# Residue replacements in an antibody Fv designed against dTDP-4-dehydrorhamnose 3,5-epimerase

The target is dTDP-4-dehydrorhamnose 3,5-epimerase, a bacterial enzyme of the pathway that makes dTDP-L-rhamnose. The site spans an exposed strand, neighbouring loops and the chain's C-terminal stretch.

Target sequence: MIKGVMLTPLSIVPVPEGDVLHAIRADSPGFRDFGEAYFSTVGHGRVKAWKRHRRMTLNIVVPVGEILFAIHDDREGSVSRGQTQSVILSRDNYRRLTVAPGLWMGFQGLEEGLNLLLNVADLMHDPAEADRLAPEAIAFDWETT

Starting Fv: VH: QVQLQESGPGLVKPSETLSLTCTVSGFSVSKHFLHWVRQAPGKGLEWLGVIDNLGKTYYNTPFTSRLTISVDTSKNQFSLKLSSVTAADTAVYYCARSTLLAFDHWGQGTLVTVSS VL: EIVLTQSPDFQSVTPKEKVTITCRASQSVSILLHWYQQKPDQSPKLLIKHASKLESGIPSRFSGSGSGTDFTLTINSLEAEDAATYYCQQSVMYPYTFGQGTKLEIK

Here is the predicted structure of the unmutated complex.
Amino acid sequence: MIKGVMLTPLSIVPVPEGDVLHAIRADSPGFRDFGEAYFSTVGHGRVKAWKRHRRMTLNIVVPVGEILFAIHDDREGSVSRGQTQSVILSRDNYRRLTVAPGLWMGFQGLEEGLNLLLNVADLMHDPAEADRLAPEAIAFDWETT
Amino acid sequence: QVQLQESGPGLVKPSETLSLTCTVSGFSVSKHFLHWVRQAPGKGLEWLGVIDNLGKTYYNTPFTSRLTISVDTSKNQFSLKLSSVTAADTAVYYCARSTLLAFDHWGQGTLVTVSS
Amino acid sequence: EIVLTQSPDFQSVTPKEKVTITCRASQSVSILLHWYQQKPDQSPKLLIKHASKLESGIPSRFSGSGSGTDFTLTINSLEAEDAATYYCQQSVMYPYTFGQGTKLEIK
């Protein structure tokens, strides 16, 4: 287990008019503060990688579709340096993924239709706070097309 | 069609180096994660390590000092070397390919016996 | 490392019956848990990936379920060719690990 990666089970509350998918509360594990929230999509077989936040904590849910996340630890002094941890999220495996600052993250859409994530971050977007690498710069066992 | 085939000596003396080659067809070794898995007679499966599509390796903890996995892209092969073998290394050795983190194709396996 | 414990180690079953094999992980593996079938003197064959996704060409009598730490492989209406050893395997992080195996025999 990479330090700074957490999975929290989430509830889906059935309602006749349409279910309520819980996401995050101020007292939830992994919540630190509210900076911004956004949705991101990824097409079937498409990869968005790699991004590392220097200070931002991510809290991610996938209410529609299915997304494979890869978290890579290259932090100096980390006991898990060189490790990559994998997480699949969907409505059928409904959990919140928390990613601490300093970790590389990428993801790939697995469903033919819409693959949608919500990220609730503790900081507002700041381009100077994030690093990027091409998908090929860190090896991961993505689905090949 | 995807195929993997192990080859190498079936008998290795104690303290020597076990060396196996996996020849693949139907895909390029440079585009997949490639694994070695072994199974001692009558025992379960043991993951030994992987070489990724960038040529970087990760070895299971007990083998970090003895195991080398490498790739030869010109021959579309990857290999295993395990040094300083003992009778405990007697096993069937499998090469395997993974996709989306599952081992979707396996070689037929080759038995290596460590004996004087 | 993540230890996978299967239950039972061995089971003798009658054709046409339902068989359930469990796999318990020492820590969460999300749904990155896969099932393999190994017949005598054969290499393993992938049956189920990502806890519940049936691999192409595998009969629909096989199904998988679970997430986190508790997983189940189910064989509905067992057939004679299903006599084999079954392994679970996690790929959430290195080192990848296998369960100890469950051997099924047909009465």

Binder residues carry the prefix H: (heavy chain) or L: (light chain), and target residues carry none. Numbering runs sequentially along each chain rather than by an antibody scheme. All structures and binding effects are model predictions, and experiments might show otherwise.

Initially, the heavy chain lies mainly against Ala139 to Glu143, while the light chain follows the strand from Gln83 to Ile88. Each step is made on, and compared with, the parent, meaning the best design so far.

## Step 1: H:Thr99Val

Introducing H:Thr99Val sharply decreases predicted affinity, and the parent is kept. The threonine, in CDR-H3, only grazes Asp141, yet the variant cannot be placed reliably on the target. Valine has much the same shape but lacks the hydroxyl. So faint a contact does not explain the loss.

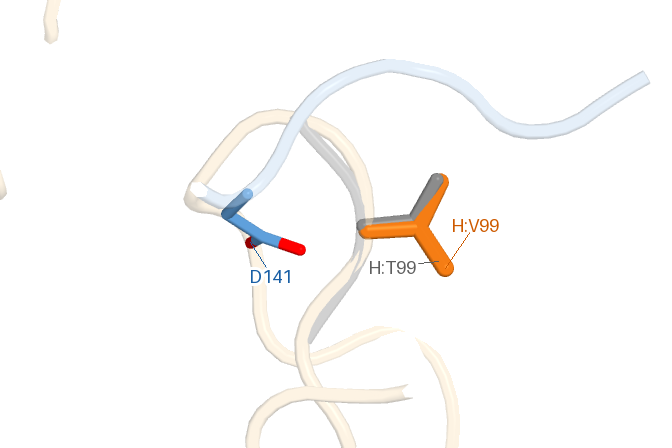
H:Thr99Val laid onto the parent's pose near Asp141, with the old side chain gray, the new one orange and target residues blue. Throughout, dashed lines are the polar contacts of just the one model drawn; some don't hold up in repeat predictions, and the text doesn't count them.

## Step 2: H:Asp52Arg

The predicted binding outlook for H:Asp52Arg is strongly negative, and the replacement is dropped. The CDR-H2 aspartate rests against Ala139, whereas arginine yields no dependable model of the complex. A longer side chain of opposite charge may not fit here, though size and charge cannot be separated.

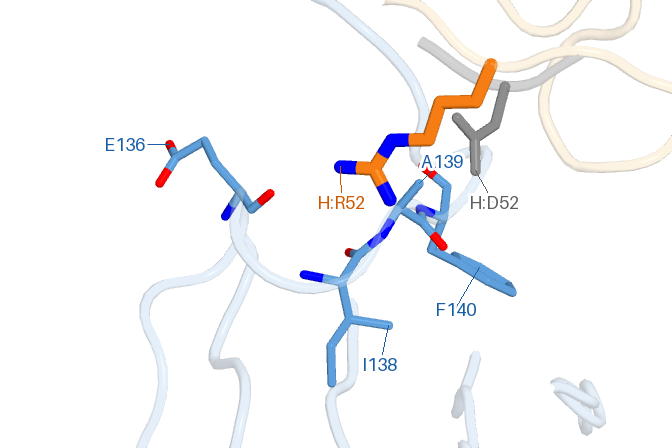
H:Asp52Arg laid onto the parent's pose beside Glu136, Ile138, Ala139 and Phe140.

## Step 3: H:Leu100Arg

Predicted binding after H:Leu100Arg is much stronger, and this variant becomes the parent. The CDR-H3 leucine lies against Leu110 and Glu143. Arginine keeps both contacts, reaches Leu68 and forms a salt bridge with Glu143. It also hydrogen-bonds to Gln108 and the backbone of Trp142, while its own backbone bonds to Asp141.

Arginine probably suits this mixed surface because its aliphatic stem can cover the leucines while its guanidinium group serves polar partners. Elsewhere, L:Gln27 now meets Met1 and L:Leu32 meets Val87, while L:Ser30 loses its hydrogen bond to Asn93.

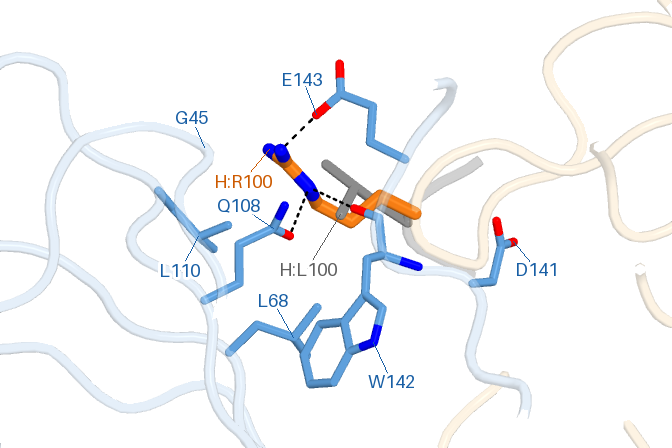
H:Leu100Arg among Leu68, Gln108, Leu110, Asp141, Trp142 and Glu143.

## Step 4: L:Met93Gly

As modelled, L:Met93Gly greatly weakens binding and is not retained. The CDR-L3 methionine covers Met1, Gln83 and Gln85, but glycine merely brushes Thr84. H:Tyr58 also loses its hydrogen bond to Gln83, and H:Arg100 loses its Leu68 contact and backbone bond to Asp141. Removing the side chain probably leaves a gap at the interface and may loosen the loop.

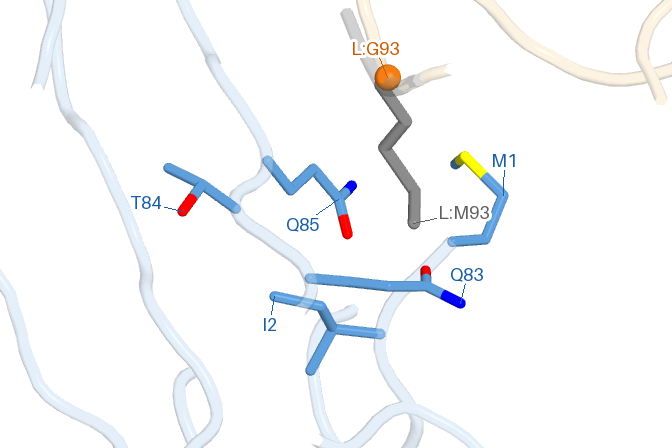
L:Met93Gly beside Met1, Gln83, Thr84 and Gln85.

## Step 5: H:Phe33Tyr

Introducing H:Phe33Tyr greatly decreases computed affinity, so the parent stands. The CDR-H1 phenylalanine sits against Ala139, Phe140 and Asp141, and with tyrosine no binding arrangement is predicted with confidence. The only addition is a hydroxyl, which suggests that the ring tip lacks either room or a hydrogen-bonding partner.

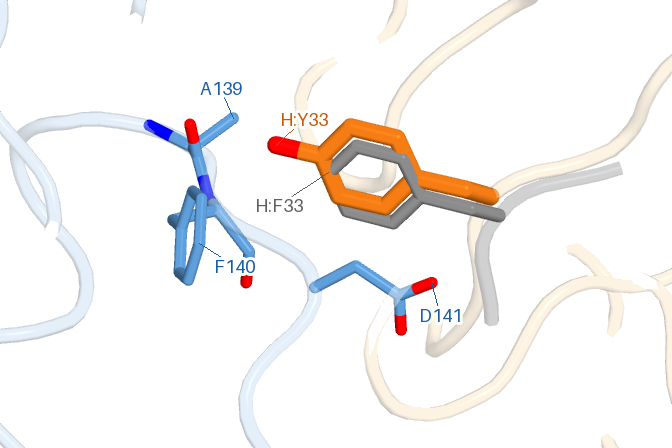
H:Phe33Tyr with Ala139, Phe140 and Asp141.

## Step 6: H:Arg100Ile

The computed outlook for H:Arg100Ile is strongly negative, and arginine stays. The parent's network around Gln108, Leu110 and Glu143 gives way to a complex too uncertain to interpret. Isoleucine is short, branched and nonpolar, so it presumably supplies neither the reach nor the hydrogen bonds of arginine.

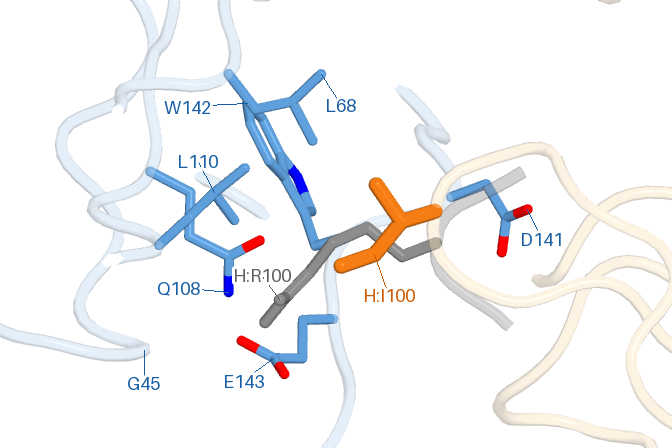
H:Arg100Ile with Leu68, Gln108, Leu110 and Asp141 to Glu143.

## Step 7: H:Tyr58Ser and L:Met93Ser

Binding after H:Tyr58Ser and L:Met93Ser is predicted to be much weaker, and neither is kept. In the parent, the CDR-H2 tyrosine leans on Gln83 and hydrogen-bonds to it, while the methionine covers Met1, Gln83 and Gln85. Neither serine holds a lasting contact. The backbone bond from L:Tyr94 to Gln83 also disappears, as does the packing of L:Gln27 on Met1 and L:Leu32 on Val87. Stripping bulk from around Gln83 is a plausible cause, but each replacement's share is unknown.

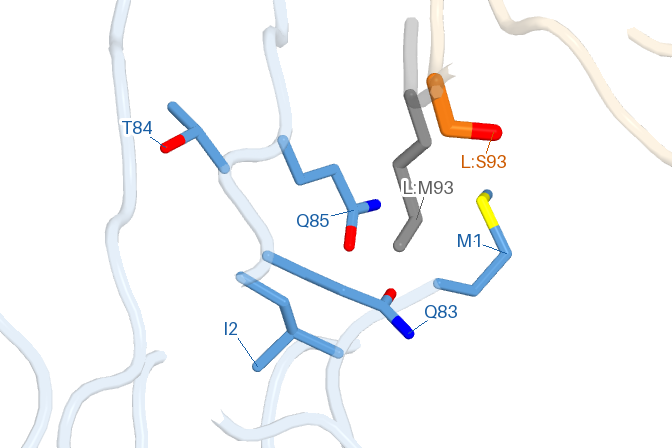
L:Met93Ser near Met1, Gln83 and Gln85.

## Step 8: H:His32Tyr and H:Thr99Ile

In the prediction, H:His32Tyr with H:Thr99Ile leaves binding about as it is, and the parent is unchanged. The CDR-H1 histidine touches Thr144, whereas tyrosine finds no consistent partner. Isoleucine rests on Glu143, as threonine does. H:Arg100 loses its Leu68 contact and backbone bond to Asp141, which hints that those same losses are not the main problem in step 4.

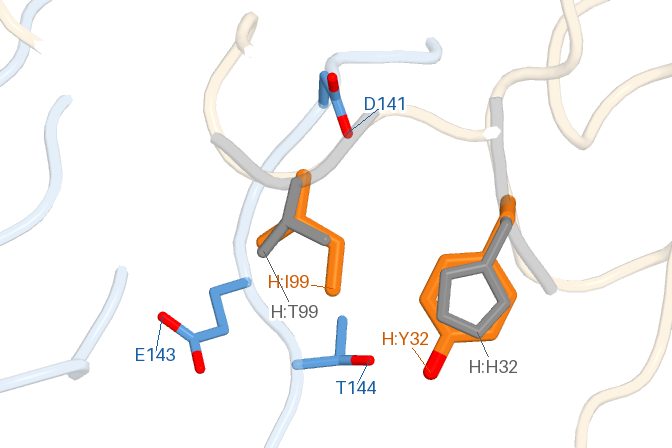
H:Thr99Ile and H:His32Tyr with Asp141, Glu143 and Thr144.

## Step 9: L:Ile31Tyr

Introducing L:Ile31Tyr decreases predicted affinity, so isoleucine remains. Both side chains at this CDR-L1 position contact Ile88 and Asn93. Tyrosine adds packing against Asp92 and hydrogen bonds to the backbones of Asp92 and Asn93, while L:Gln27 parts from Met1. The contacts do not explain the decline, and added hydrogen bonds are evidently no guarantee of improvement.

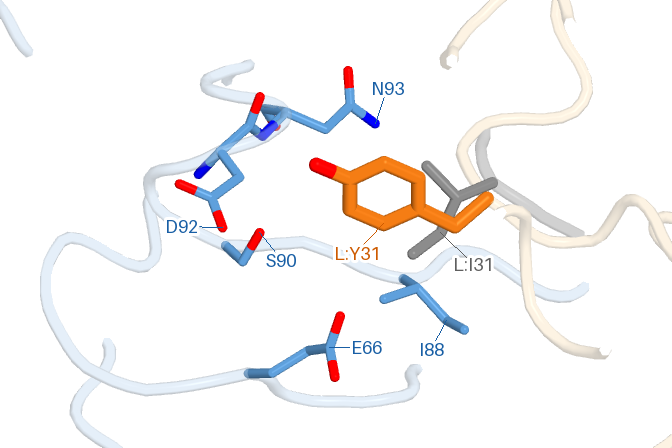
L:Ile31Tyr with Glu66, Ile88, Asp92 and Asn93.

## Step 10: H:Ser98Tyr

The modelled outlook for H:Ser98Tyr is strongly negative, and the replacement is discarded. The CDR-H3 serine hydrogen-bonds to Asp141, while the variant has no well-defined position on the target. Tyrosine also carries a hydroxyl, but its ring probably pushes that group too far out and crowds the neighbours.

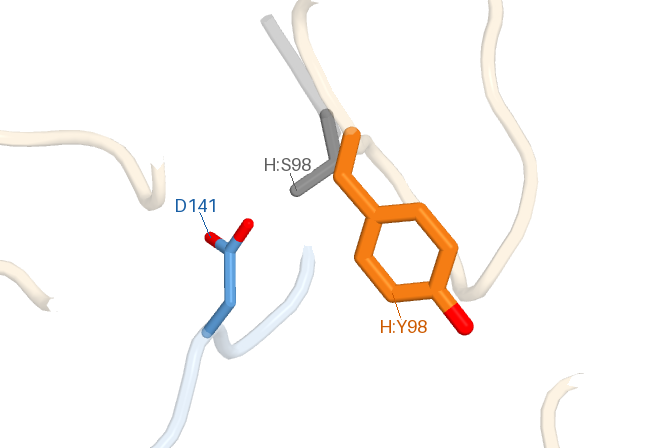
H:Ser98Tyr beside Asp141.

## Step 11: H:Arg100Leu and L:Tyr96Arg

Expected binding after H:Arg100Leu and L:Tyr96Arg is much weaker, and the parent is retained. H:Arg100 engages the patch around Gln108 and Glu143, whereas L:Tyr96, in CDR-L3, has no persistent target contact. The pair gives no trustworthy complex. Undoing step 3 probably contributes, and an arginine on the light chain does not compensate, although its own effect is not isolated.

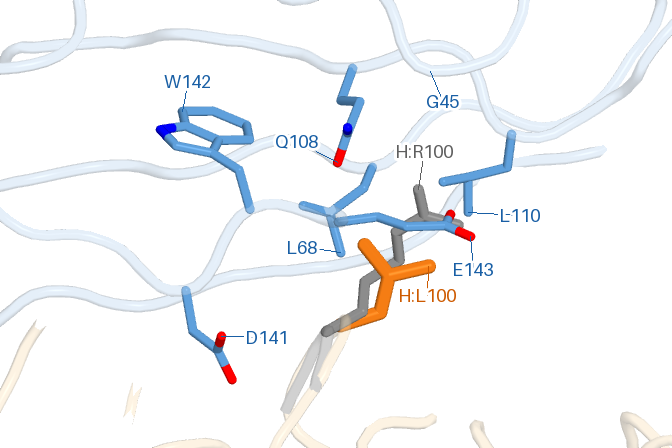
H:Arg100Leu with Leu68, Gln108, Leu110 and Asp141 to Glu143.

## Step 12: L:Met93Ile

As computed, L:Met93Ile strengthens binding, and the variant becomes the parent. Isoleucine keeps the methionine's contacts with Met1 and Gln83 but not Gln85, so the contacts alone do not account for the gain. One possibility is that a stiffer hydrophobic side chain gives up less freedom on binding while still providing the packing that glycine and serine lack.

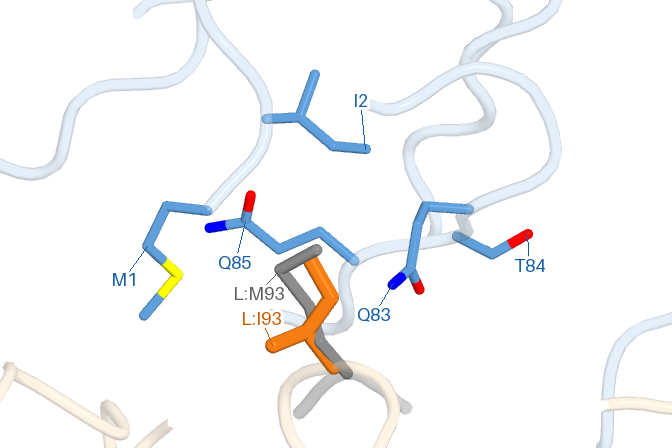
L:Met93Ile beside Met1, Gln83 and Gln85.

## Step 13: H:Phe33Ile and H:Ser98Phe

Introducing H:Phe33Ile and H:Ser98Phe sharply decreases modelled affinity, and both are dropped. The pair removes the ring lying on Ala139 to Asp141 and the hydroxyl bonded to Asp141, and no reliable arrangement emerges. Either replacement could be responsible. Together with steps 5 and 10, this suggests that the region is sensitive to side-chain shape.

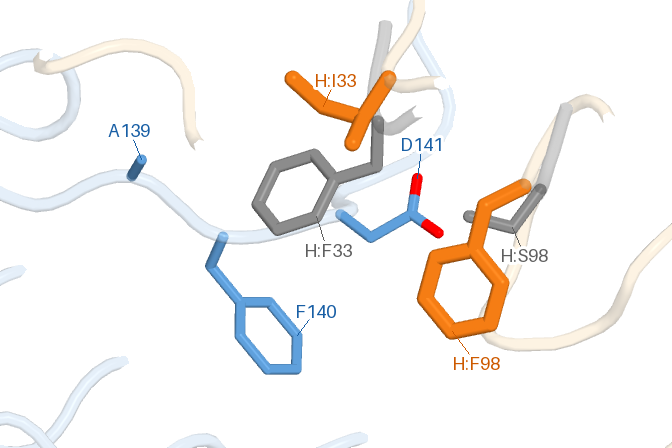
H:Phe33Ile and H:Ser98Phe laid onto the parent's pose by Ala139, Phe140 and Asp141.

## Step 14: H:Thr99Val and L:Val92Thr

The predicted outlook for H:Thr99Val with L:Val92Thr is positive, and both enter the parent. H:Thr99 only skims Asp141 and Glu143, whereas valine settles against Thr144 and Thr145. In CDR-L3, L:Thr92 gives up the valine's contact with Met1, keeps the backbone-to-backbone bond with Ser86, and adds a hydrogen bond from its hydroxyl to the Ser86 backbone. L:Ser30 also gains contact with Val87, and L:Ile93 with Gln85.

Neither replacement can be credited alone. H:Thr99Val is strongly unfavorable in step 1, so its effect appears to depend on context, which now includes H:Arg100, L:Ile93 and L:Thr92.

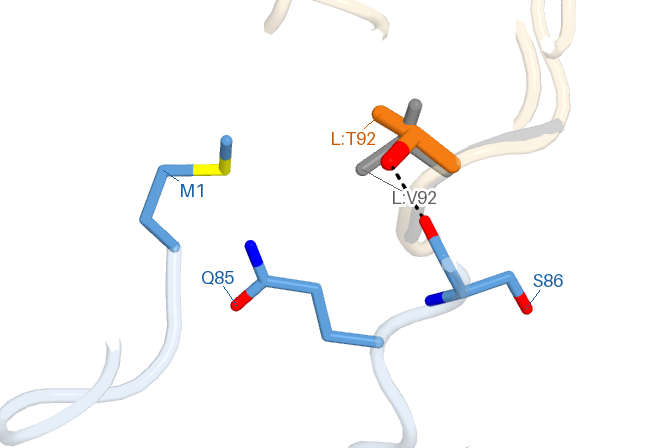
L:Val92Thr with Met1, Gln85 and Ser86.

## Step 15: L:Ser30Asn

Predicted binding after L:Ser30Asn is about the same, and serine is kept. Both residues at this CDR-L1 position touch Val87 and hydrogen-bond to the backbone of Ile88. Asparagine also reaches Leu7, while L:Ile93 loses Gln85. Either small polar side chain seems able to serve this part of the strand.

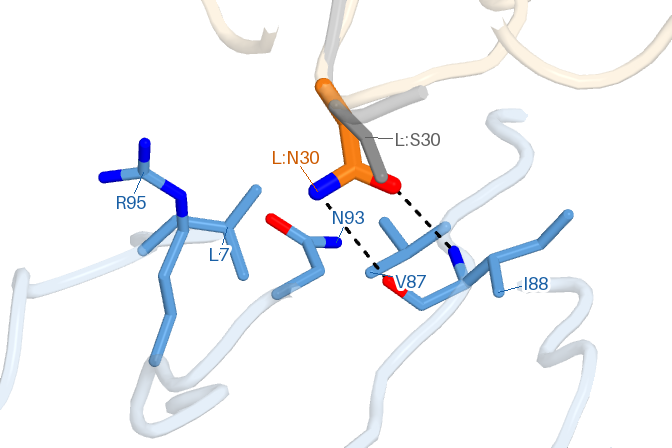
L:Ser30Asn with Leu7, Val87, Ile88, Asn93 and Arg95.

## Step 16: H:Arg100Leu and L:Ile93Leu

In the model, H:Arg100Leu with L:Ile93Leu greatly weakens binding, and the parent stands. Here H:Arg100 contacts Leu68, Leu110 and Thr144, hydrogen-bonds to Gln108, and pairs its backbone with those of Asp141 and Glu143. Leucine lies against Leu110, Trp142 and Glu143, but of those hydrogen bonds keeps only the backbone pairing with Asp141.

L:Leu93 touches the same residues as isoleucine. Elsewhere, L:Gln27 gains a hydrogen bond to the Met1 backbone, and H:Tyr58 leaves Gln83. Given step 3, losing arginine is the likelier cause, though L:Ile93Leu is not tested alone.

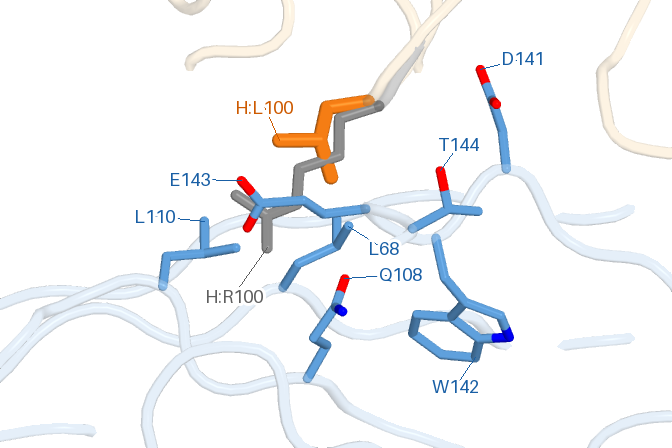
H:Arg100Leu among Leu68, Gln108, Leu110 and Asp141 to Thr144.

## The design with H:Thr99Val, H:Leu100Arg, L:Val92Thr and L:Met93Ile

The best design overall comes from step 14. It is predicted to bind far better than the starting Fv, and its interface is modelled with confidence.

Final Fv: VH: QVQLQESGPGLVKPSETLSLTCTVSGFSVSKHFLHWVRQAPGKGLEWLGVIDNLGKTYYNTPFTSRLTISVDTSKNQFSLKLSSVTAADTAVYYCARSVRLAFDHWGQGTLVTVSS VL: EIVLTQSPDFQSVTPKEKVTITCRASQSVSILLHWYQQKPDQSPKLLIKHASKLESGIPSRFSGSGSGTDFTLTINSLEAEDAATYYCQQSTIYPYTFGQGTKLEIK

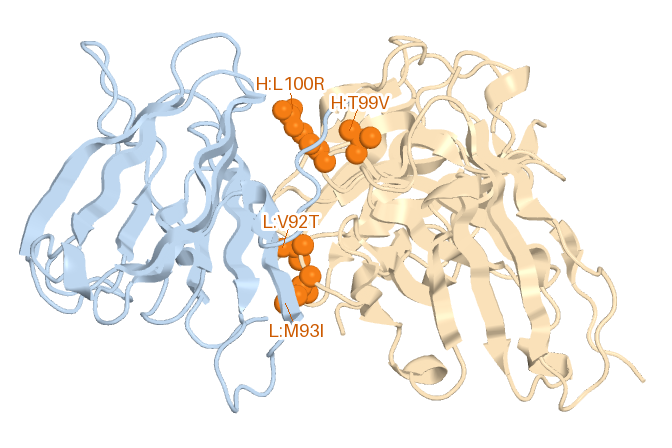
The whole final complex, with the target pale blue, the binder pale orange and the side chains that differ from the start as orange spheres.

## What this target wants from a binder

On the heavy chain, the predictions most clearly favor H:Arg100, whose long stem and polar tip match the patch of Leu68, Gln108 and Leu110. Its Gln108 hydrogen bond persists in the final model, whereas the Glu143 salt bridge does not. Along Ala139 to Asp141, they favor keeping the plain aromatic ring of H:Phe33, the short H:Asp52 and the small hydroxyl side chain of H:Ser98.

On the light chain, they favor a medium-sized hydrophobic residue against Met1 and Gln83, with L:Ile93 preferred to methionine. Along the strand they favor L:Ile31 and accept either L:Ser30 or L:Asn30 as a partner for the Ile88 backbone. L:Thr92, bonded to Ser86, and H:Val99, against the target's tail, are supported only as a pair.

The predictions disfavor added bulk near Ala139 to Asp141, leucine or isoleucine in place of H:Arg100, very small side chains around Gln83, and tyrosine in place of L:Ile31.